The site on this PqqD family protein, from the Terrabacteria group, poses a problem of shallow relief. Much of it is a helical surface rich in glycine and alanine, with a few leucines and a scattering of charged side chains, so a binder must find purchase on small groups and exposed backbone.

The target sequence is: MRIKQGFVMRDVAGQAVVIATGDASRDFHGMVKLNQTAAVVWHGVEEGLDVKAIAERLVAEYDVEAGRALADVGALLARMREQGFVED

The starting binder is a nanobody: EVQLLESGGGEVQPGGSLRLSCAASGFTFGSYAMSWYRQAPGKQREWVSVINLLGDTLYAESVKGRFTISRDNAKNTLYLQMSSLRAEDTAVYYCAKHDGTFNKGDDYWGQGTLVTVKP

Co-folded model of the target and the binder:
């Protein structure tokens, strides 16, 4: 799983956002705000981490229950795939 | 309305096995992570296992290697296969739907099913 070419996450005034660049901007307009958890998932995908490793990062950084972490990572990745940001 | 109905609990001997089921309705089952929790008498509820919508699983250390979580999205059913049961596994087991993403959401809970491992 990886971020599709043409999508980047940037910090705009303390807010993580996803924007389209290059040819991707023809099919996607505007920007999508990411909260802290979604930003961690995005970075984990960029780094090539698998779902379990991303969930473990959330547990370590935010002292969150592992069950909740794995639930959130799965849901966020599914939404990112649905929105066209990630590919297998 | 979200409904979760656990079943399959009962009495077993140490070393025995049980399979718990959770029948789910009122939501798109395959779109949500599901967990099992348990609560022993006089104890706080504790997380046992999770399966997310992608099929990834995690287990509490106390049950790893003995319990297996699974789901059948066509039947809207969550399962927990318990093996090598011990007295400390005696508890009410709850099915839970994890609601929300991005650090938000309320979890939904079933009524529970009692598992008793005889001493």

Residues are numbered sequentially along each chain, not by an antibody convention. All structures and effects on binding are computed rather than measured, and may be mistaken. Each variant is built on and compared with the template, the best design so far, and its substitutions are kept only if it becomes the new template.

Under Leu58 to Ile, in CDR2, the binder's predicted affinity moves downward. Leu58 rests against target Lys52, Ala66 and Leu70, whereas the variant cannot be placed reliably. Since the two side chains are isomers, branching next to the backbone probably fits this patch less well.

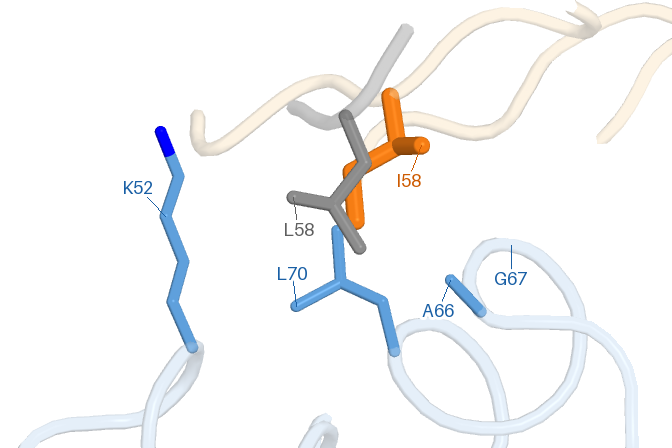
Leu58 to Ile, with the old side chain gray, the new one orange, and target Lys52, Ala66 and Leu70 blue. Only one of the repeated predictions is pictured each time, with dashes for its possible hydrogen bonds; the text counts only contacts that most of the models share.

Engagement of the target by the variant with Leu58 to Met and Asp106 to Ser is predicted to intensify. Met58 keeps target Lys52 and Leu70 but gives up Ala66, and binder Leu53 leaves target Ala78. Position 106, in CDR3, has no lasting contact before or after. Flexible methionine may settle more comfortably, but the contacts do not explain the gain. This variant becomes the template.

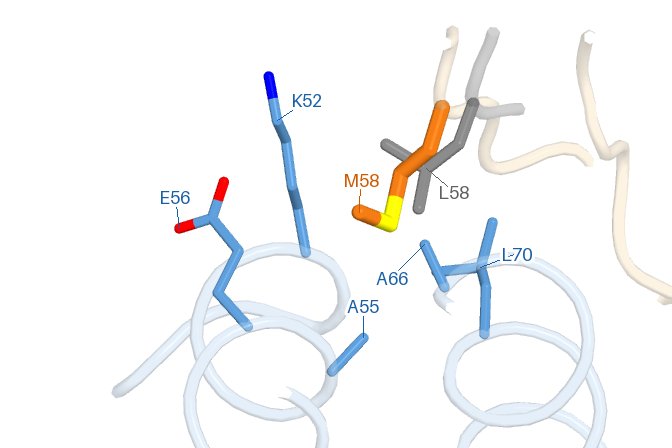
Leu58 to Met, beside target Lys52, Ala66 and Leu70.

If the binder receives Asn52 to Met and Phe102 to Gln, it is expected to bind far less strongly. In CDR2, Asn52 hydrogen-bonds to the backbone of target Leu70, while Phe102, in CDR3, lies against target Asn35 and Leu76. No dependable arrangement emerges for the variant, plausibly because methionine cannot donate that bond and glutamine offers less nonpolar surface.

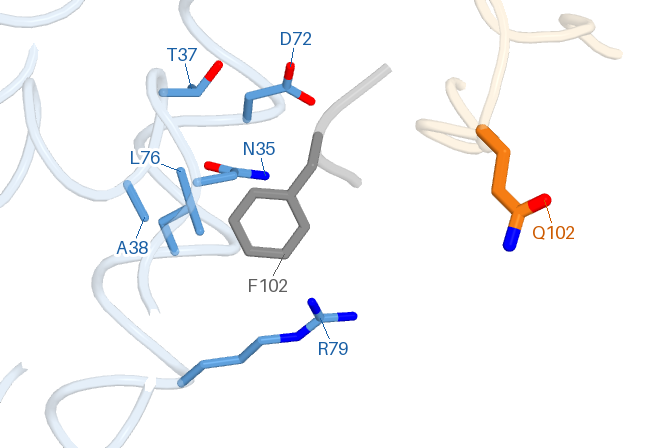
Phe102 to Gln, overlaid on the template's pose, near target Asn35 and Leu76.

When Val50 to Leu and Asp56 to Gly enter CDR2, modelled affinity falls steeply. Val50 covers target Gly67 and Leu70, and Asp56 meets target Val51 and Leu70. The new contacts are uncertain, but leucine may crowd the helix, and glycine removes a side chain while loosening the loop.

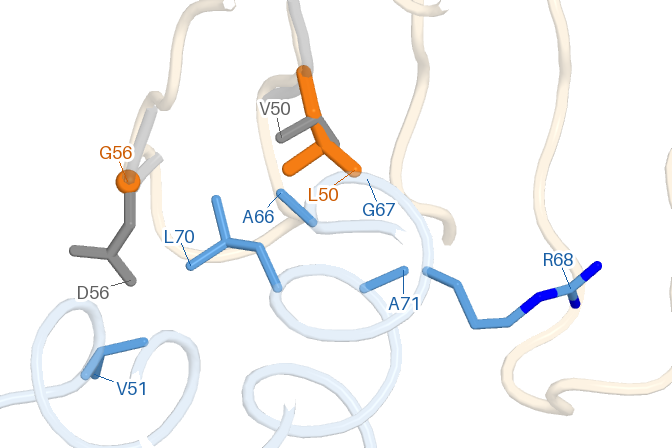
Val50 to Leu and Asp56 to Gly, overlaid on the template's pose, near target Val51, Gly67 and Leu70.

What Leu53 to Phe, Thr101 to Asp and Phe102 to Tyr do to predicted binding is weaken it greatly. In the template, Leu53 sits on target Gly74, Thr101 grazes target Asp72, and Phe102 meets target Asn35 and Leu76. The variant has no trustworthy placement. Bulk over the glycine or repulsion between aspartates could be responsible, but the three effects cannot be separated.

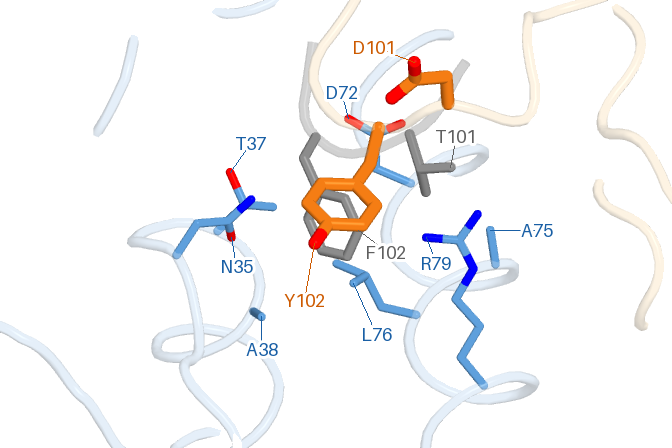
Phe102 to Tyr and Thr101 to Asp, overlaid on the template's pose, near target Asp72 and Leu76.

Judged against the template, the variant with Asn52 to Thr and Leu54 to Gln has a looser computed hold. Thr52 still touches target Leu70 but loses the hydrogen bond. Gln54 gains a bond to the backbone of target Gly74 but surrenders leucine's contact with target Leu77. Binder Phe102 also shifts toward target Tyr62, Val64 and Asp72. The new interactions apparently fail to repay the old.

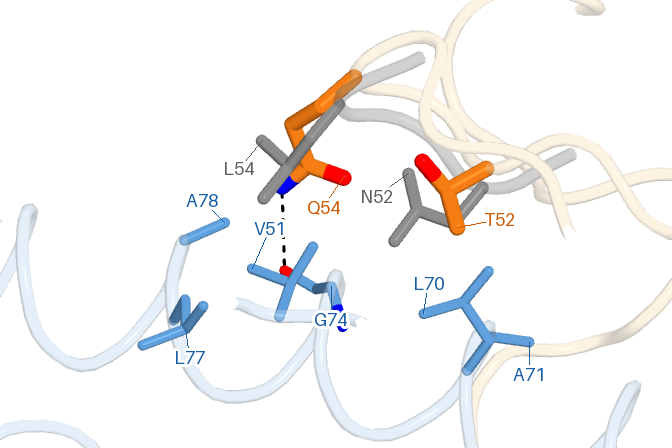
Leu54 to Gln and Asn52 to Thr, beside target Leu70, Gly74 and Leu77.

Under Leu54 to Val and Met58 to Phe, predicted affinity moves sharply downward. Leu54 spans target Gly74 and Leu77, and Met58 lies along target Lys52 and Leu70. The variant's geometry is unresolved, though valine may be too short for the first patch and phenylalanine too rigid for the second.

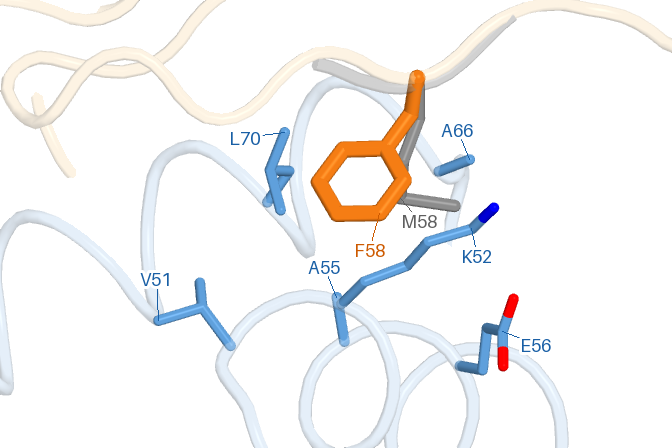
Met58 to Phe, overlaid on the template's pose, near target Lys52 and Leu70.

Modelled engagement by the Asp99 to Glu variant persists essentially unchanged. Both versions of this CDR3 residue make a backbone hydrogen bond with target Arg68, which presumably makes side-chain length unimportant. An added backbone bond between binder Phe102 and target Asp72 brings no evident benefit.

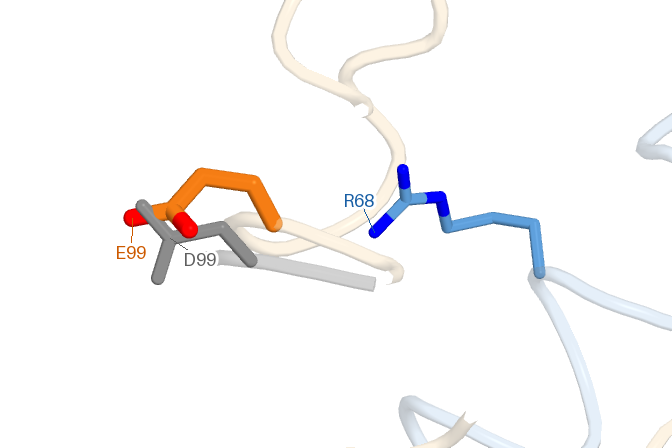
Asp99 to Glu, beside target Arg68.

If the binder takes Asn52 to Trp and Asp56 to Tyr, it is expected to bind much less strongly. The original pair fits against target Val51 and Leu70, with Asn52 bonded to the backbone. Two large rings probably cannot fit that space, and no reliable complex results.

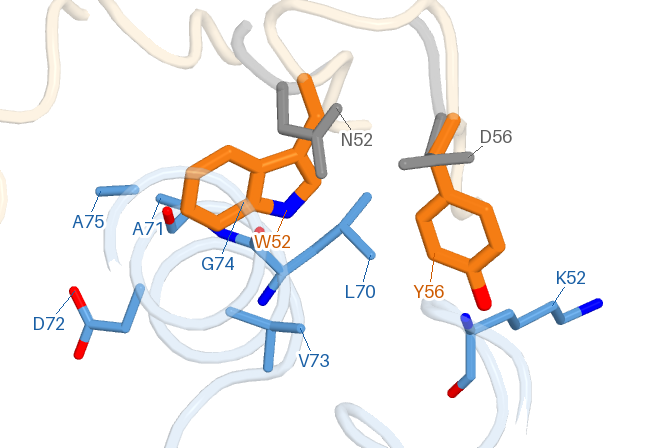
Asn52 to Trp and Asp56 to Tyr, overlaid on the template's pose, near target Leu70 and Gly74.

When His98 to Tyr enters CDR3, predicted affinity rises. Histidine touches only target Ala71, whereas tyrosine also covers target Gly67 and Arg68. The larger ring seems well suited to the flat surface that glycine and alanine leave open. The gain belongs to this substitution alone, and the variant becomes the template.

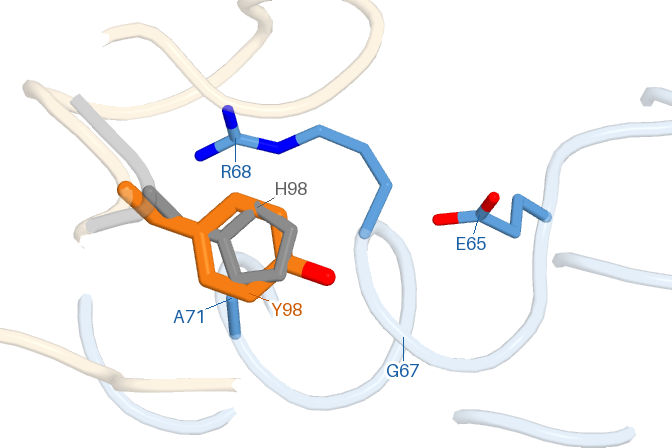
His98 to Tyr, beside target Gly67, Arg68 and Ala71.

What Asn103 to Tyr does to computed binding is leave it about as it is. Asn103, in CDR3, only brushes target Arg68, and tyrosine finds no regular partner, so the ring probably buries little surface.

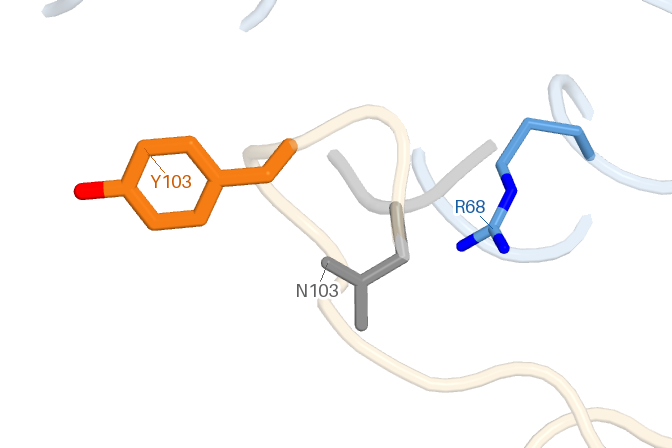
Asn103 to Tyr, with target Arg68.

Compared with the template, the variant with Tyr98 to Asp and Gly105 to Asn has a far looser predicted hold. It lacks the ring that covers target Gly67, Arg68 and Ala71, and its position is uncertain. That loss is a likely cause, although Gly105, which skims target Arg68, may also supply useful flexibility.

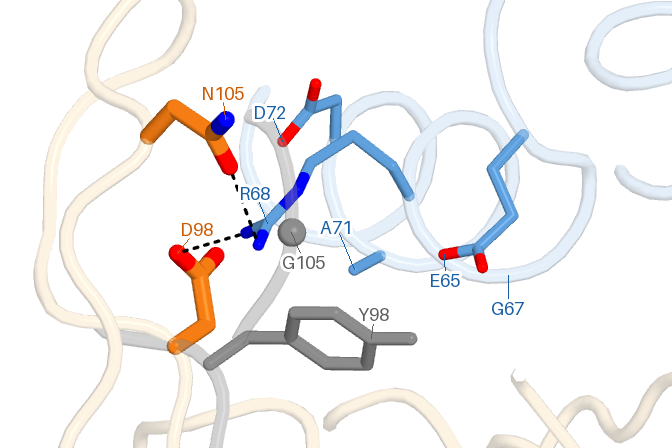
Tyr98 to Asp and Gly105 to Asn, near target Gly67, Arg68 and Ala71.

Under Asp99 to Gln, modelled affinity scarcely moves. Either residue makes only glancing contact with target Arg68 in this template, suggesting that the negative charge is dispensable.

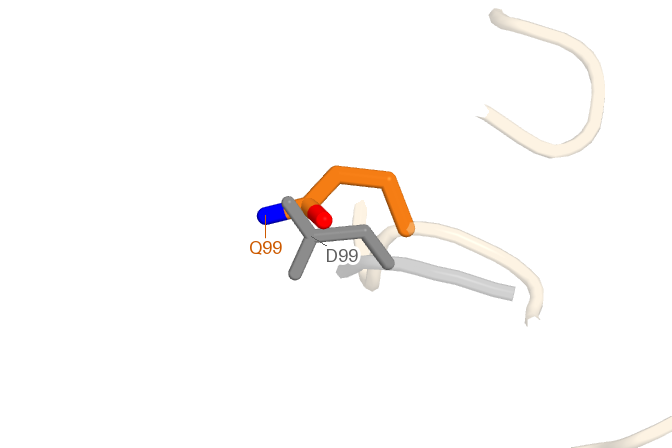
Asp99 to Gln, with no target residue near enough to draw.

Engagement by the variant with Val50 to Thr, Phe102 to Tyr and Asp107 to Val is predicted to intensify. Thr50, shaped much like valine, preserves the contacts with target Gly67 and Leu70. Tyr102 stays on target Leu76 and adds a hydrogen bond to target Arg79 and a backbone bond with target Asp72. Neither residue at 107 has a persistent partner. The new bonds are a plausible explanation, but Tyr102 is never tested alone and also occurs in an earlier, much poorer variant. All three substitutions pass into the template.

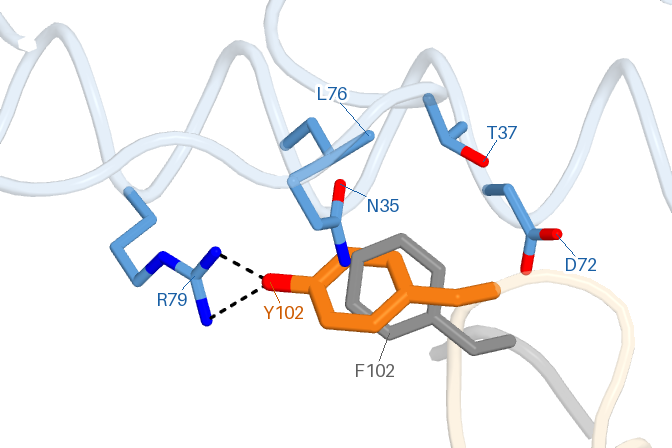
Phe102 to Tyr, beside target Asp72, Leu76 and Arg79.

If CDR2 receives Asn52 to Asp and Thr57 to Ile, the binder is expected to bind less strongly. Asp52 remains against target Leu70 without the backbone hydrogen bond, while position 57 stays at the fringe of target Lys52 and Leu70. Aspartate matches asparagine in size but lacks its amide donor, which points to the lost bond as the cause.

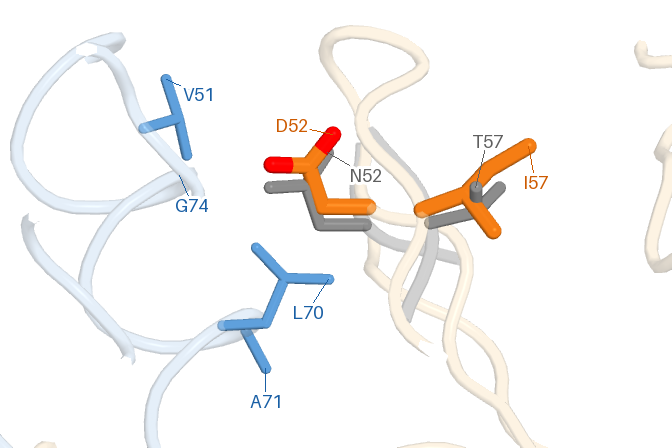
Asn52 to Asp and Thr57 to Ile, near target Val51, Leu70 and Gly74.

When Asn103 to Leu and Gly105 to Tyr enter CDR3, computed affinity roughly holds. Leu103 keeps a backbone bond with target Asp72 and reaches target Tyr62 and Val64, and binder Tyr98 gains a hydrogen bond to target Glu65. Tyr105, however, loses glycine's backbone bond with target Arg68, so gains and losses may cancel.

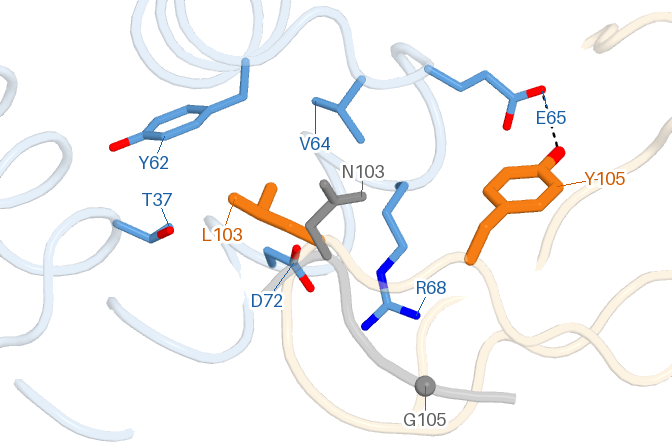
Asn103 to Leu and Gly105 to Tyr, near target Tyr62, Val64, Arg68 and Asp72.

What Asn52 to Trp and Ser106 to Trp do to predicted binding is weaken it severely. Ser106 merely grazes target Arg68, but Asn52 is bonded to target Leu70. Crowding at binder position 52 therefore seems the likelier cause, though the variant yields no credible structure to confirm it.

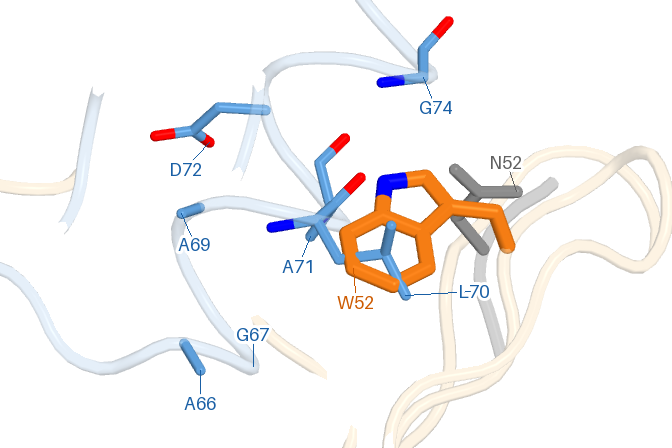
Asn52 to Trp, overlaid on the template's pose, near target Leu70, Ala71 and Gly74.

Set against the template, the variant with Asn52 to Leu and Tyr98 to Trp has a much looser modelled hold. Leucine cannot hydrogen-bond to target Leu70, and tryptophan may overfill tyrosine's place on target Gly67, Arg68 and Ala71. With the complex poorly defined, tryptophan's own effect remains unknown.

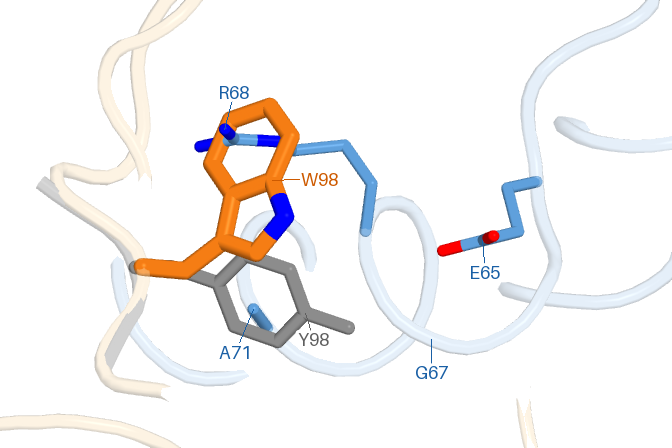
Tyr98 to Trp, overlaid on the template's pose, near target Gly67, Arg68 and Ala71.

Under Thr50 to Ser and Asp56 to Leu, predicted affinity moves far downward. Lacking threonine's methyl group, Ser50 hardly reaches target Gly67 and Leu70. Leu56 retains the contact with target Val51, but binder Leu54 loses target Leu77, suggesting that CDR2 sits less snugly overall.

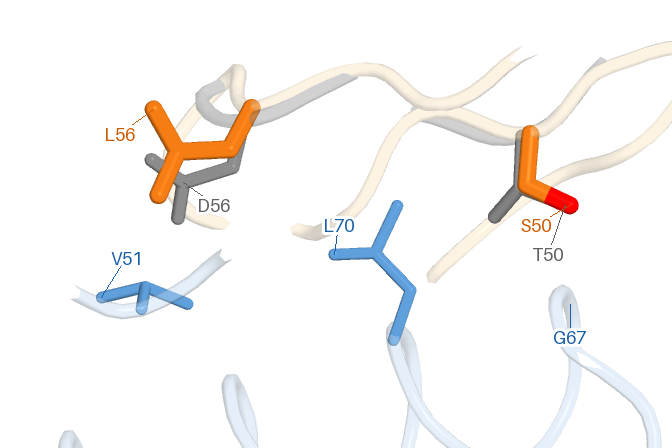
Asp56 to Leu and Thr50 to Ser, beside target Val51, Gly67 and Leu70.

The best design of the series carries Val50 to Thr, Leu58 to Met, His98 to Tyr, Phe102 to Tyr, Asp106 to Ser and Asp107 to Val. It is predicted to bind far better than the starting nanobody, through a confidently modelled interface.

Its sequence is: EVQLLESGGGEVQPGGSLRLSCAASGFTFGSYAMSWYRQAPGKQREWVSTINLLGDTMYAESVKGRFTISRDNAKNTLYLQMSSLRAEDTAVYYCAKYDGTYNKGSVYWGQGTLVTVKP

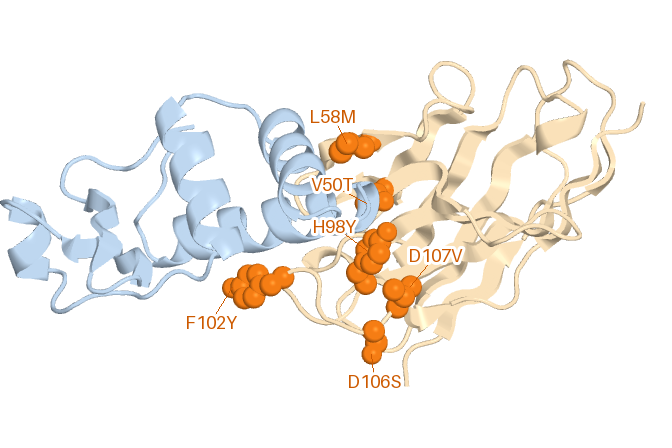
The final complex, with the target pale blue, the binder pale orange, and side chains that differ from the start as orange spheres.

The predictions favor a binder that lies closely along the target helix from Ala66 to Arg79, with framework Tyr37 and Trp47 meeting target Glu65 at one end. In CDR2 they favor a compact, branched threonine or valine at 50, asparagine at 52 to bond with the helix backbone, leucines at 53 and 54, aspartate at 56, and flexible methionine at 58. In CDR3 they favor tyrosine at 98 over the flat patch, the only gain traced to a single substitution, and tyrosine at 102, where a ring covers target Leu76 and a hydroxyl can reach target Arg79. Binder positions 99 and 103 tolerate the changes tried.

The predictions argue against isoleucine at binder position 58. Less certainly, since these changes come in combinations, they also argue against replacing Asn52 or Asp56, enlarging or shrinking residue 50, removing the ring at 98, and putting bulky aromatic side chains into CDR2.